Antibody binder design against HypA

The target is the hydrogenase maturation nickel metallochaperone HypA from Butyricicoccus: MHEGAVCREILLIAERAAQQHGIRDITGITLAVGAQSCVNPAQLQFFFEIAKQGTQASHAVLTIEQDDTITGARQEFVRGIEGD

The starting antibody Fv, numbered sequentially along each chain: VH: QVQLQQSDAELVKPGASVKISCKASGYTFTYDFVHWAKQKPEQGLEWIGYIFTVNGVTKYNEKFKGKATLTADKSSSTAYMQLNSLTSEDSAVYFCKRNISSHWGQGTTLTVSS VL: DIQMTQSPASLSVSVGETVTITCRASENVDGFLAWYQQKQGKSPQLLVYAEGTRADGVPSRFSGSGSGTQYSLKINSLQSEDFGSYYCQHLSQFPLTFGGGTRLEIK

This is the structural model for those sequences.
Amino acid sequence: MHEGAVCREILLIAERAAQQHGIRDITGITLAVGAQSCVNPAQLQFFFEIAKQGTQASHAVLTIEQDDTITGARQEFVRGIEGD
Amino acid sequence: QVQLQQSDAELVKPGASVKISCKASGYTFTYDFVHWAKQKPEQGLEWIGYIFTVNGVTKYNEKFKGKATLTADKSSSTAYMQLNSLTSEDSAVYFCKRNISSHWGQGTTLTVSS
Amino acid sequence: DIQMTQSPASLSVSVGETVTITCRASENVDGFLAWYQQKQGKSPQLLVYAEGTRADGVPSRFSGSGSGTQYSLKINSLQSEDFGSYYCQHLSQFPLTFGGGTRLEIK
Repeated sequence: MHEGAVCREILLIAERAAQQHGIRDITGITLAVGAQSCVNPAQLQFFFEIAKQGTQASHAVLTIEQDDTITGARQEFVRGIEGD
Repeated sequence: QVQLQQSDAELVKPGASVKISCKASGYTFTYDFVHWAKQKPEQGLEWIGYIFTVNGVTKYNEKFKGKATLTADKSSSTAYMQLNSLTSEDSAVYFCKRNISSHWGQGTTLTVSS
Repeated sequence: DIQMTQSPASLSVSVGETVTITCRASENVDGFLAWYQQKQGKSPQLLVYAEGTRADGVPSRFSGSGSGTQYSLKINSLQSEDFGSYYCQHLSQFPLTFGGGTRLEIK
């Protein structure tokens, strides 16, 4: 549902960042979520494990961090990626 | 090699409880979703729920709330499903599985005999 | 709950034939769907997930396709080891319901 769409967006952002930084295999993605986010972290992790298959991030671990300093309408941000 | 080893078949009386184990090896258990499913001989598969081994958060199919309780023990890399107030309708093969990987446990047959 | 209608319920075919099994979801599952093979007496095994990605070690004669509410598993040039039961499962929302299954019998 909502979490599935968030996961697909996360992967697009991570792949673009990987291209910009010469990363071929994304091993980590950090997502920051604000207090106003509708995202359930456990459900997001579940849908991420599905959505990452067949992508540059198929080996990636998603780390979800609560960040109560996030304000405004957008409540989910890719904070960084890691990889080789 | 990744392996999920389930506990042995159980023969129990109505009204009893049973706890089925699912011991993982060959991967890092603390970063996984362990799912449980039920299969009756003449029926297909039913999803029971999962446990997220990182923090013990569970999600249940509403049909199994109150029937099934999922737990996990990180130190032994073992997930558990307890089934309560057993009736003949609970007689089935129960599987554990890793999230979307191809690794399923071998199944545990539960027979509830009146 | 999303209902998964799987067809056919059973099928009797010869080695070398091409088989298509379908699943229709009662609402959009957005490509969050898996296909499993279960040989008699064994646990299910993942064949295909997402929008057609084969699991490791699955032969290329297995292919998945579909979108929205309609999905198919195709088996080209059926082999004797392919008989058994096949299930779809949506992974779009909870509960994660399975299709009713397709029993594939070799003539």

All structures here are models, so every effect on binding is a prediction rather than a measurement.

1. Q: Light-chain Phe94, in CDR-L3, packs against target Gln43, Phe46 and Phe47. Is Phe94Arg predicted to be harmful or helpful? A: Harmful, apparently, and the starting design remains the template. No reliable pose emerges. A charged side chain probably sits poorly against the target's nonpolar rings.

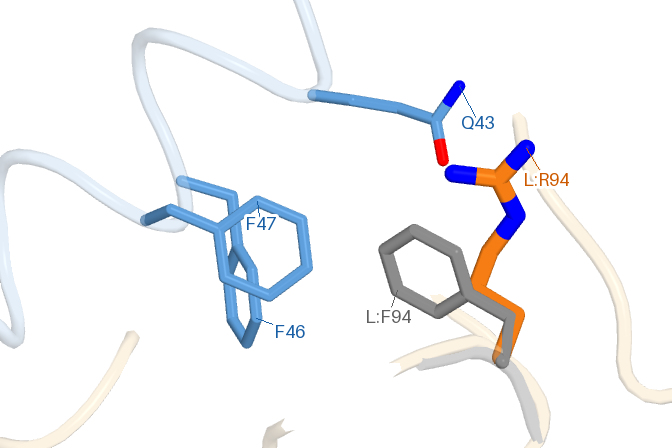
Light-chain Phe94Arg overlaid on the template's pose near target Gln43, Phe46 and Phe47, with the old side chain gray, the new orange and target residues blue. The close-ups each come from a single predicted structure, whose polar contacts are dashed; a bond that most other predictions lack is treated as absent in the text.

2. Q: Heavy-chain Phe33, in CDR-H1, rests on target Gln45 and Phe46. Suppose it becomes tyrosine (Phe33Tyr). Would predicted binding be upgraded? A: No, downgraded, so the template stays. The binding pose is uncertain. The added hydroxyl may lack room or a hydrogen-bond partner.

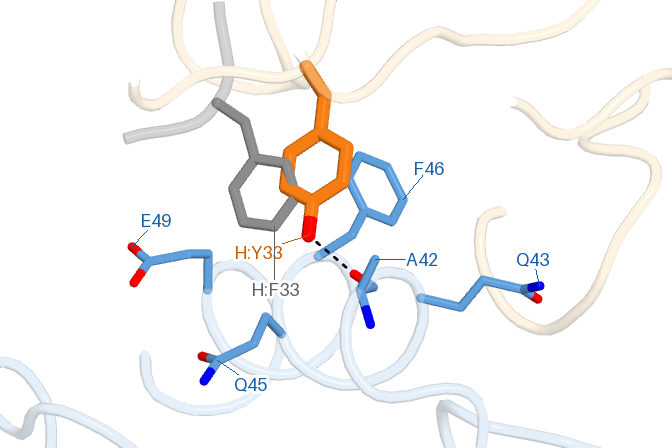
Heavy-chain Phe33Tyr near target Gln45, Phe46 and Glu49.

3. Q: In the light chain, Phe32 (CDR-L1) packs against target Gly4, Arg8, Ile50 and Ala51; framework Tyr49 packs on and hydrogen-bonds to target Gln53; and Thr53 (CDR-L2) grazes target Gln53 and Gly54. Is the Phe32Arg, Tyr49Ala, Thr53Val variant predicted to bind worse than the template? A: Yes, worse, and it is dropped. Its placement is unresolved. Losing aromatic packing or bringing positive charge near target Arg8 could each contribute.

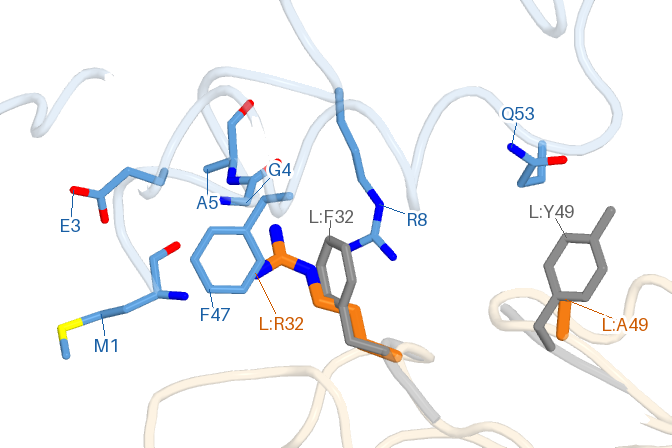
Light-chain Phe32Arg and Tyr49Ala overlaid on the template's pose near target Gly4, Arg8 and Gln53.

4. Q: In CDR-L3, light-chain Ser92 brushes target Phe47, while Phe94 packs against target Gln43, Phe46 and Phe47. Would Ser92Tyr with Phe94Pro make a stronger or weaker predicted binder? A: Weaker, it seems, and the template stands. No dependable pose is found. In this setting, tyrosine may not make up for the ring removed from position 94, though the replacements cannot be judged separately.

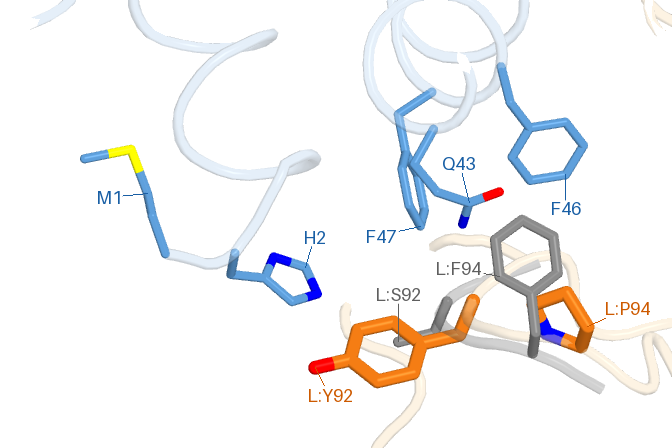
Light-chain Ser92Tyr and Phe94Pro near target Met1, Gln43, Phe46 and Phe47.

5. Q: Heavy-chain Phe52, in CDR-H2, lies against target Gln45. Would Phe52Leu be a step backward? A: Yes, predicted binding worsens, so phenylalanine stays. The variant has no clear pose. A flat ring may cover the glutamine better than branched leucine does.

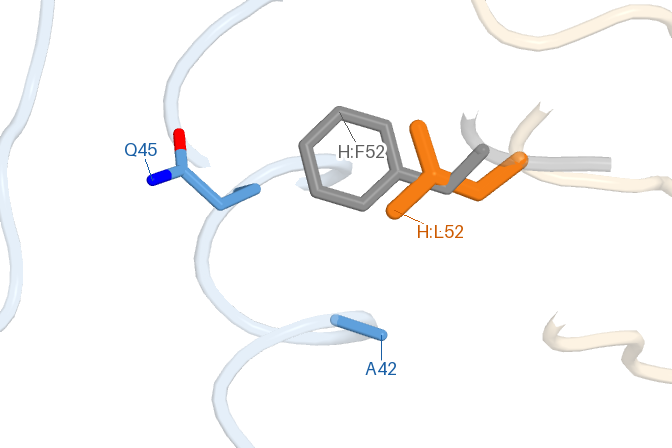
Heavy-chain Phe52Leu near target Ala42 and Gln45.

6. Q: Heavy-chain Asn99, in CDR-H3, packs on target Phe46, and light-chain Phe32 on target Gly4, Arg8, Ile50 and Ala51. Is heavy-chain Asn99Gln with light-chain Phe32Trp harmful or helpful? A: Harmful, the prediction suggests, and neither is kept. The complex is modelled without confidence. Both side chains grow, so crowding at either site is plausible.

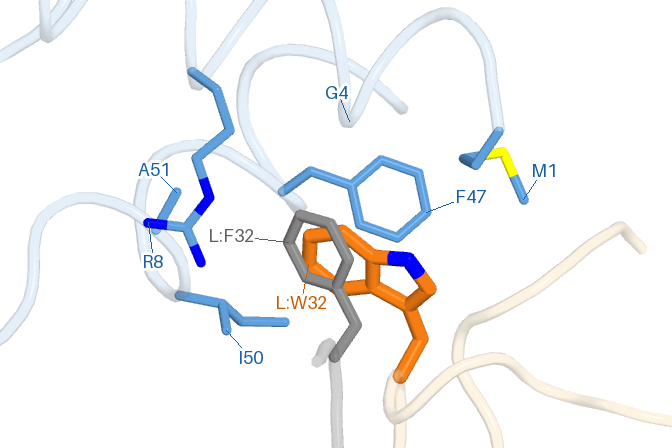
Light-chain Phe32Trp near target Gly4, Arg8, Phe47 and Ile50.

7. Q: Heavy-chain Val54 (CDR-H2) has no lasting target contact, and heavy-chain Ile100 (CDR-H3) packs on target Ile50. Would Val54Tyr plus Ile100Leu be an upgrade? A: Yes, a predicted upgrade, and both enter the template. Tyr54 makes no consistent contact either, and Leu100 still meets target Ile50, so the contacts do not explain the gain. Leucine may fit that nonpolar spot better, but neither replacement is tested alone.

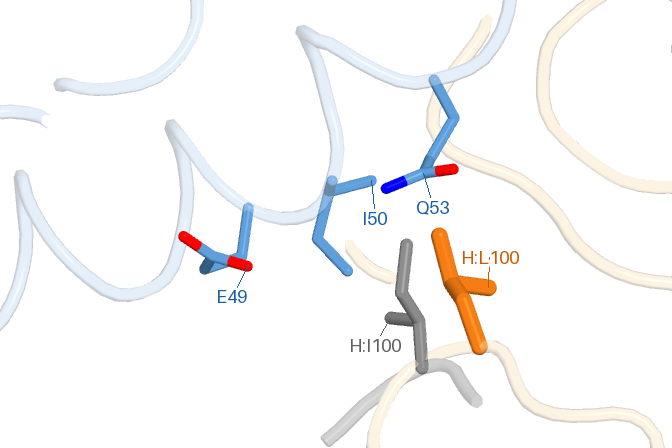
Heavy-chain Ile100Leu near target Glu49, Ile50 and Gln53.

8. Q: Heavy-chain Phe33 now packs against target Gln45, Phe46 and Glu49, heavy-chain Leu100 against target Ile50, and light-chain Tyr49 against target Gln53. Is a variant with heavy-chain Phe33Met and Leu100Ile plus light-chain Tyr49Trp worse than the template? A: Yes, it is predicted to bind worse and is set aside. With no trustworthy pose, the cause is open. Flexible methionine may be a poor substitute for a ring spanning the target helix.

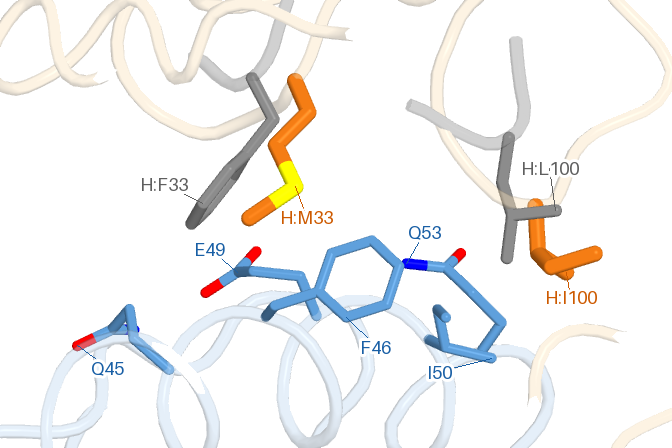
Heavy-chain Phe33Met and Leu100Ile near target Gln45, Phe46, Glu49 and Ile50.

9. Q: Light-chain Phe32 still packs against target Gly4, Arg8, Ile50 and Ala51. Would Phe32Trp alone give a stronger or weaker candidate? A: Weaker in the model, so the template is unchanged. Trp32 keeps those contacts and adds target Phe47, and heavy-chain Tyr31 gains a hydrogen bond to the backbone of target Leu62. However, light-chain Phe94 loses its packing on target Phe47. The larger ring may compete with Phe94 for that residue.

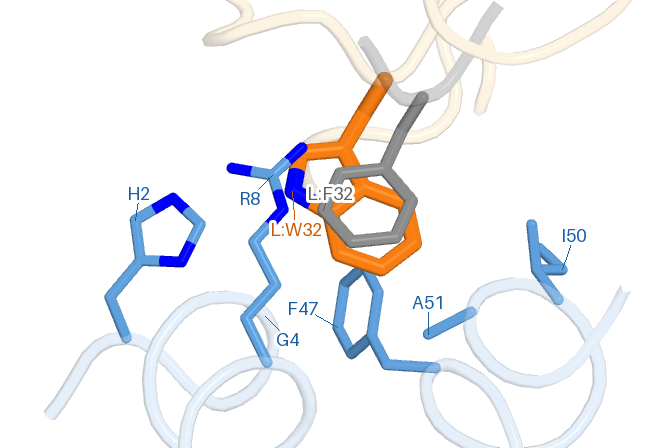
Light-chain Phe32Trp near target Arg8, Phe47, Ile50 and Ala51.

10. Q: Light-chain Gly31 (CDR-L1) lightly touches target Arg8, and light-chain Tyr49 packs on target Gln53. Would Gly31Asp with Tyr49Gly be a step backward? A: Yes, predicted binding worsens greatly, and both are discarded. No firm pose supports a salt bridge to target Arg8. Removing the tyrosine ring or restricting the loop at Gly31 could be responsible.

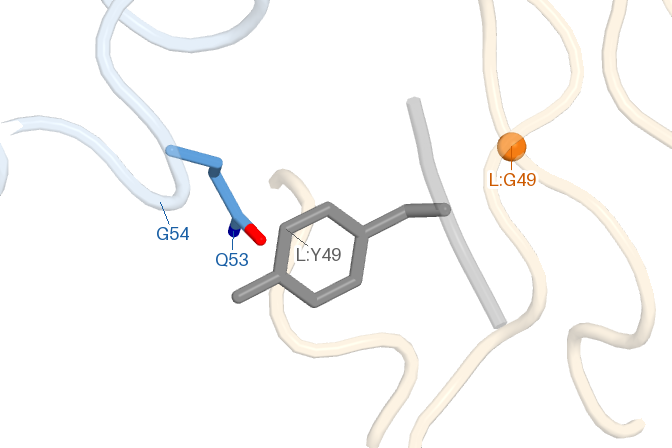
Light-chain Tyr49Gly near target Gln53 and Gly54.

11. Q: Heavy-chain Asn99 packs on target Phe46. Is Asn99Thr harmful or helpful? A: Helpful, by the prediction, and it joins the template. Thr99 keeps target Phe46 and also reaches target Glu49 and Ile50. Its compact shape probably suits this partly nonpolar site, offering a methyl group for packing while retaining some polarity.

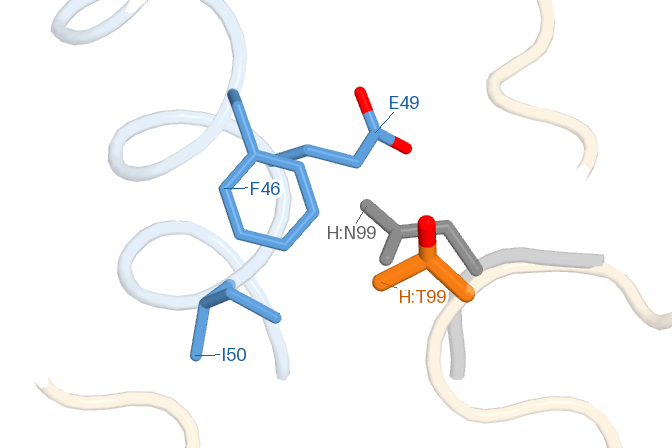
Heavy-chain Asn99Thr near target Phe46, Glu49 and Ile50.

12. Q: In CDR-L3, light-chain Leu91 packs on target Ile50 and Ser92 skims target Phe47. Suppose Leu91Phe and Ser92Gly are swapped in. Is that an upgrade? A: No, a large predicted downgrade, and the template holds. The pose is doubtful. Phenylalanine may overfill the space by target Ile50, or glycine may loosen the loop.

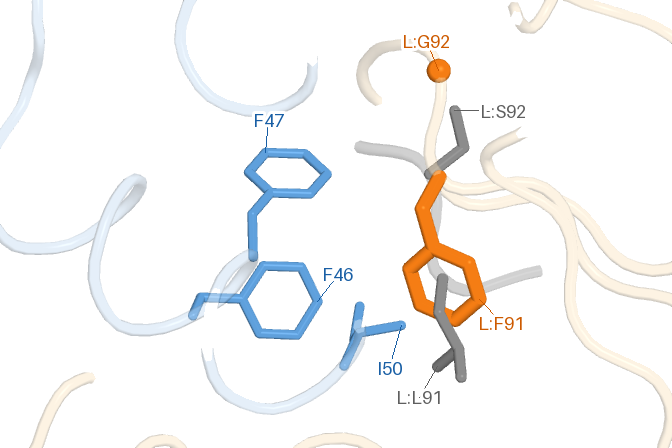
Light-chain Leu91Phe and Ser92Gly near target Phe46, Phe47 and Ile50.

13. Q: Heavy-chain Tyr31 (CDR-H1) packs on target Val61 and hydrogen-bonds to target Gln45 and the Leu62 backbone. Heavy-chain Tyr50 (CDR-H2) packs on target Phe46, and heavy-chain Leu100 on target Ile50. Is the Tyr31Trp, Tyr50Arg, Leu100Val variant worse than the template? A: Yes, far worse in predicted binding, so it is dropped. It cannot be placed reliably. Losing the Tyr31 hydroxyl, putting charge beside target Phe46 and shortening Leu100 are all possible costs.

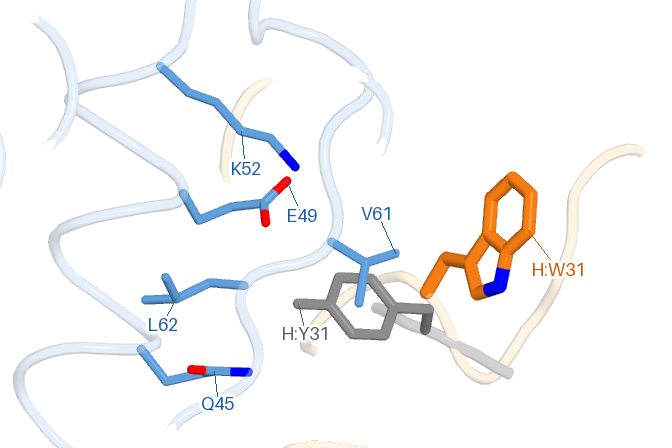
Heavy-chain Tyr31Trp overlaid on the template's pose near target Gln45, Val61 and Leu62.

14. Q: Heavy-chain Tyr31 links target Gln45, Val61 and Leu62, light-chain Leu91 packs on target Ile50, and light-chain Ser92 grazes target Phe47. Would heavy-chain Tyr31Ala with light-chain Leu91Arg and Ser92Ala be stronger or weaker? A: Much weaker, the model suggests, and none is retained. No convincing pose appears. Alanine cannot reproduce tyrosine's side-chain hydrogen bonding, and arginine brings charge to a nonpolar patch; either could matter.

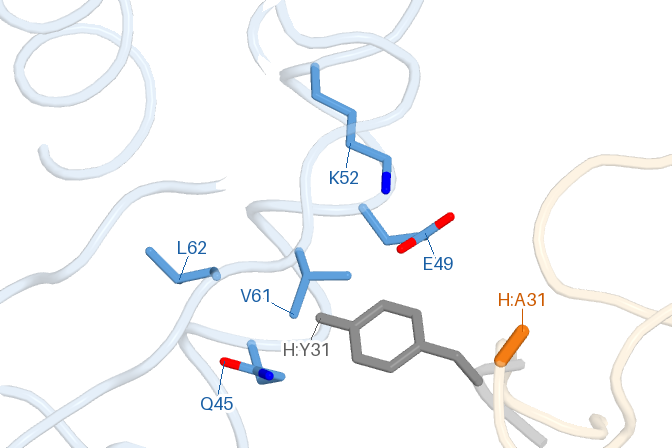
Heavy-chain Tyr31Ala overlaid on the template's pose near target Gln45, Val61 and Leu62.

15. Q: In the light chain, Phe32 packs against target Gly4, Arg8 and Ile50, Ser92 brushes target Phe47, and Phe94 packs against target Gln43, Phe46 and Phe47. Would Phe32Trp, Ser92Phe and Phe94Pro together be a step backward? A: No, a large predicted step forward, and this becomes the template. Trp32 packs on target Phe47 and Ile50. Phe92 packs on target Met1 and Phe47 and makes a backbone-mediated hydrogen bond with target Gln43, which Pro94 only grazes.

Elsewhere, heavy-chain Tyr54 reaches target Val61 and light-chain Leu91 reaches target Phe46. On the other hand, light-chain Asp30 loses its backbone hydrogen bond with target Arg8, and target Glu49 loses contact with heavy-chain Thr99 while lying near the like charge of heavy-chain Asp32. Since Trp32 and Pro94 appeared in weaker variants, context seems decisive: shrinking position 94 may let the new rings gather around target Phe47.

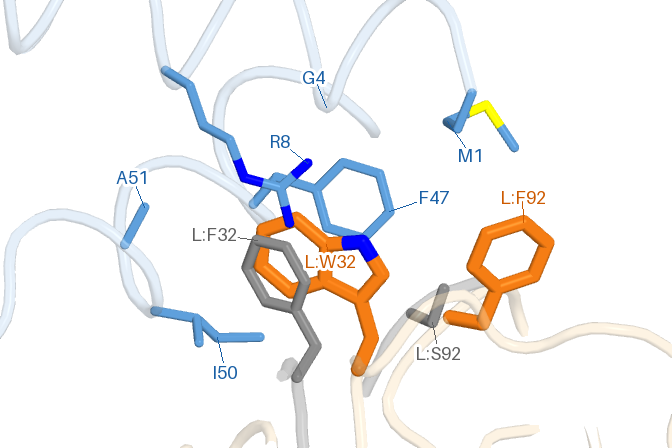
Light-chain Phe32Trp and Ser92Phe near target Met1, Phe47 and Ile50.

16. Q: Heavy-chain Thr99 packs on target Phe46 and Ile50. Light-chain Phe92 packs on target Met1 and Phe47, with a backbone hydrogen bond involving target Gln43. Is heavy-chain Thr99Val with light-chain Phe92Ile harmful or helpful? A: Very harmful, as predicted here, so the template stays. The pose becomes uncertain. Valine resembles threonine but lacks its hydroxyl, and isoleucine lacks an aromatic face for target Phe47; either loss may count.

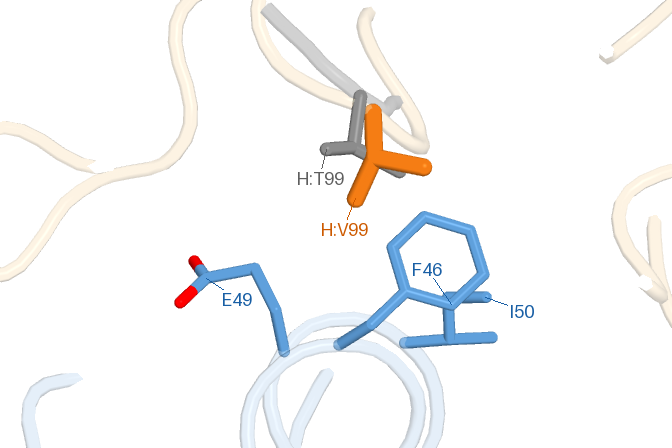
Heavy-chain Thr99Val near target Phe46, Glu49 and Ile50.

17. Q: Heavy-chain Tyr50 packs on target Phe46, light-chain Tyr49 just touches target Gln53, and light-chain Leu91 packs on target Phe46 and Ile50. Would heavy-chain Tyr50Ile with light-chain Tyr49His and Leu91Met be an upgrade? A: No, a large downgrade in predicted binding, and it is not kept. The antibody adopts a different pose. Heavy-chain Ile50 packs on target Phe47 and Ile50, light-chain His49 has no stable contact, and light-chain Met91 only skims target Phe46 and Phe47. Disturbing the packing around target Phe46 probably unsettles the original arrangement.

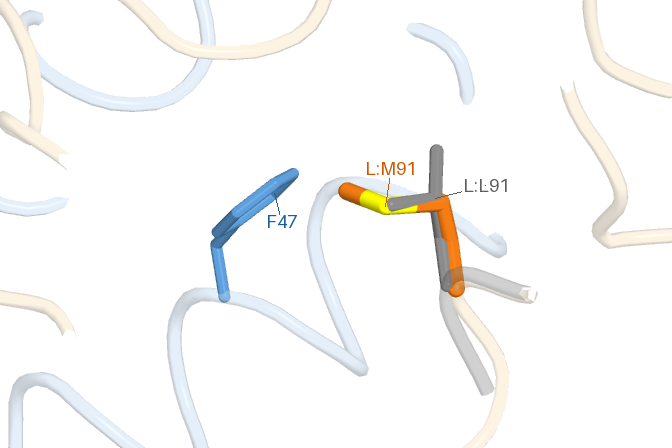
Light-chain Leu91Met near target Phe47, with the old binder overlaid on the new pose.

The best design comes from round 15. It has a confidently modelled interface and is predicted to bind far better than the start. It carries heavy-chain Val54Tyr, Asn99Thr and Ile100Leu with light-chain Phe32Trp, Ser92Phe and Phe94Pro: VH: QVQLQQSDAELVKPGASVKISCKASGYTFTYDFVHWAKQKPEQGLEWIGYIFTYNGVTKYNEKFKGKATLTADKSSSTAYMQLNSLTSEDSAVYFCKRTLSSHWGQGTTLTVSS VL: DIQMTQSPASLSVSVGETVTITCRASENVDGWLAWYQQKQGKSPQLLVYAEGTRADGVPSRFSGSGSGTQYSLKINSLQSEDFGSYYCQHLFQPPLTFGGGTRLEIK

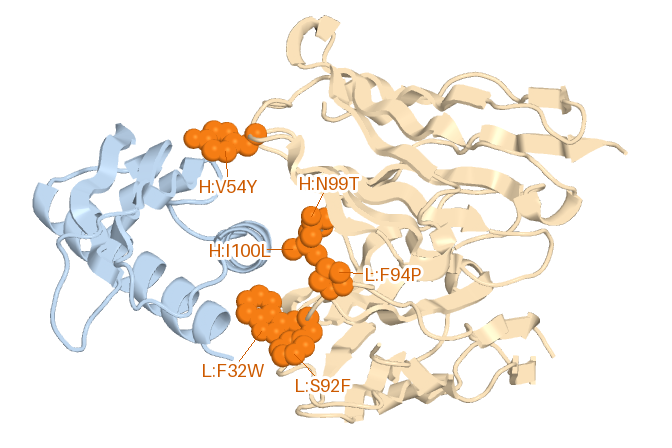
The final complex, with the target pale blue, the binder pale orange and side chains that differ from the start as orange spheres.

The predictions favor close, uncharged packing around Phe46, Phe47 and Ile50 on the target's helix. Target Phe46 is enclosed by heavy-chain Phe33, His35, Tyr50 and Thr99 and light-chain Leu91 and Leu96. Target Ile50 takes compact threonine at heavy-chain 99 and leucines at heavy-chain 100 and light-chain 91. Target Phe47 suits aromatic rings at light-chain 32 and 92, favored as a set with proline at 94. At the edge, the models favor phenylalanines at heavy-chain 33 and 52 against target Gln45, and tyrosine at heavy-chain 31 to hydrogen-bond with target Gln45 and the strand backbone at Leu62.

The predictions disfavor arginine beside the nonpolar patch, an added hydroxyl at heavy-chain 33, leucine at heavy-chain 52, and tryptophan at light-chain 32 on its own. Most other cautions rest on combined replacements, so they apply to those combinations rather than to any single residue.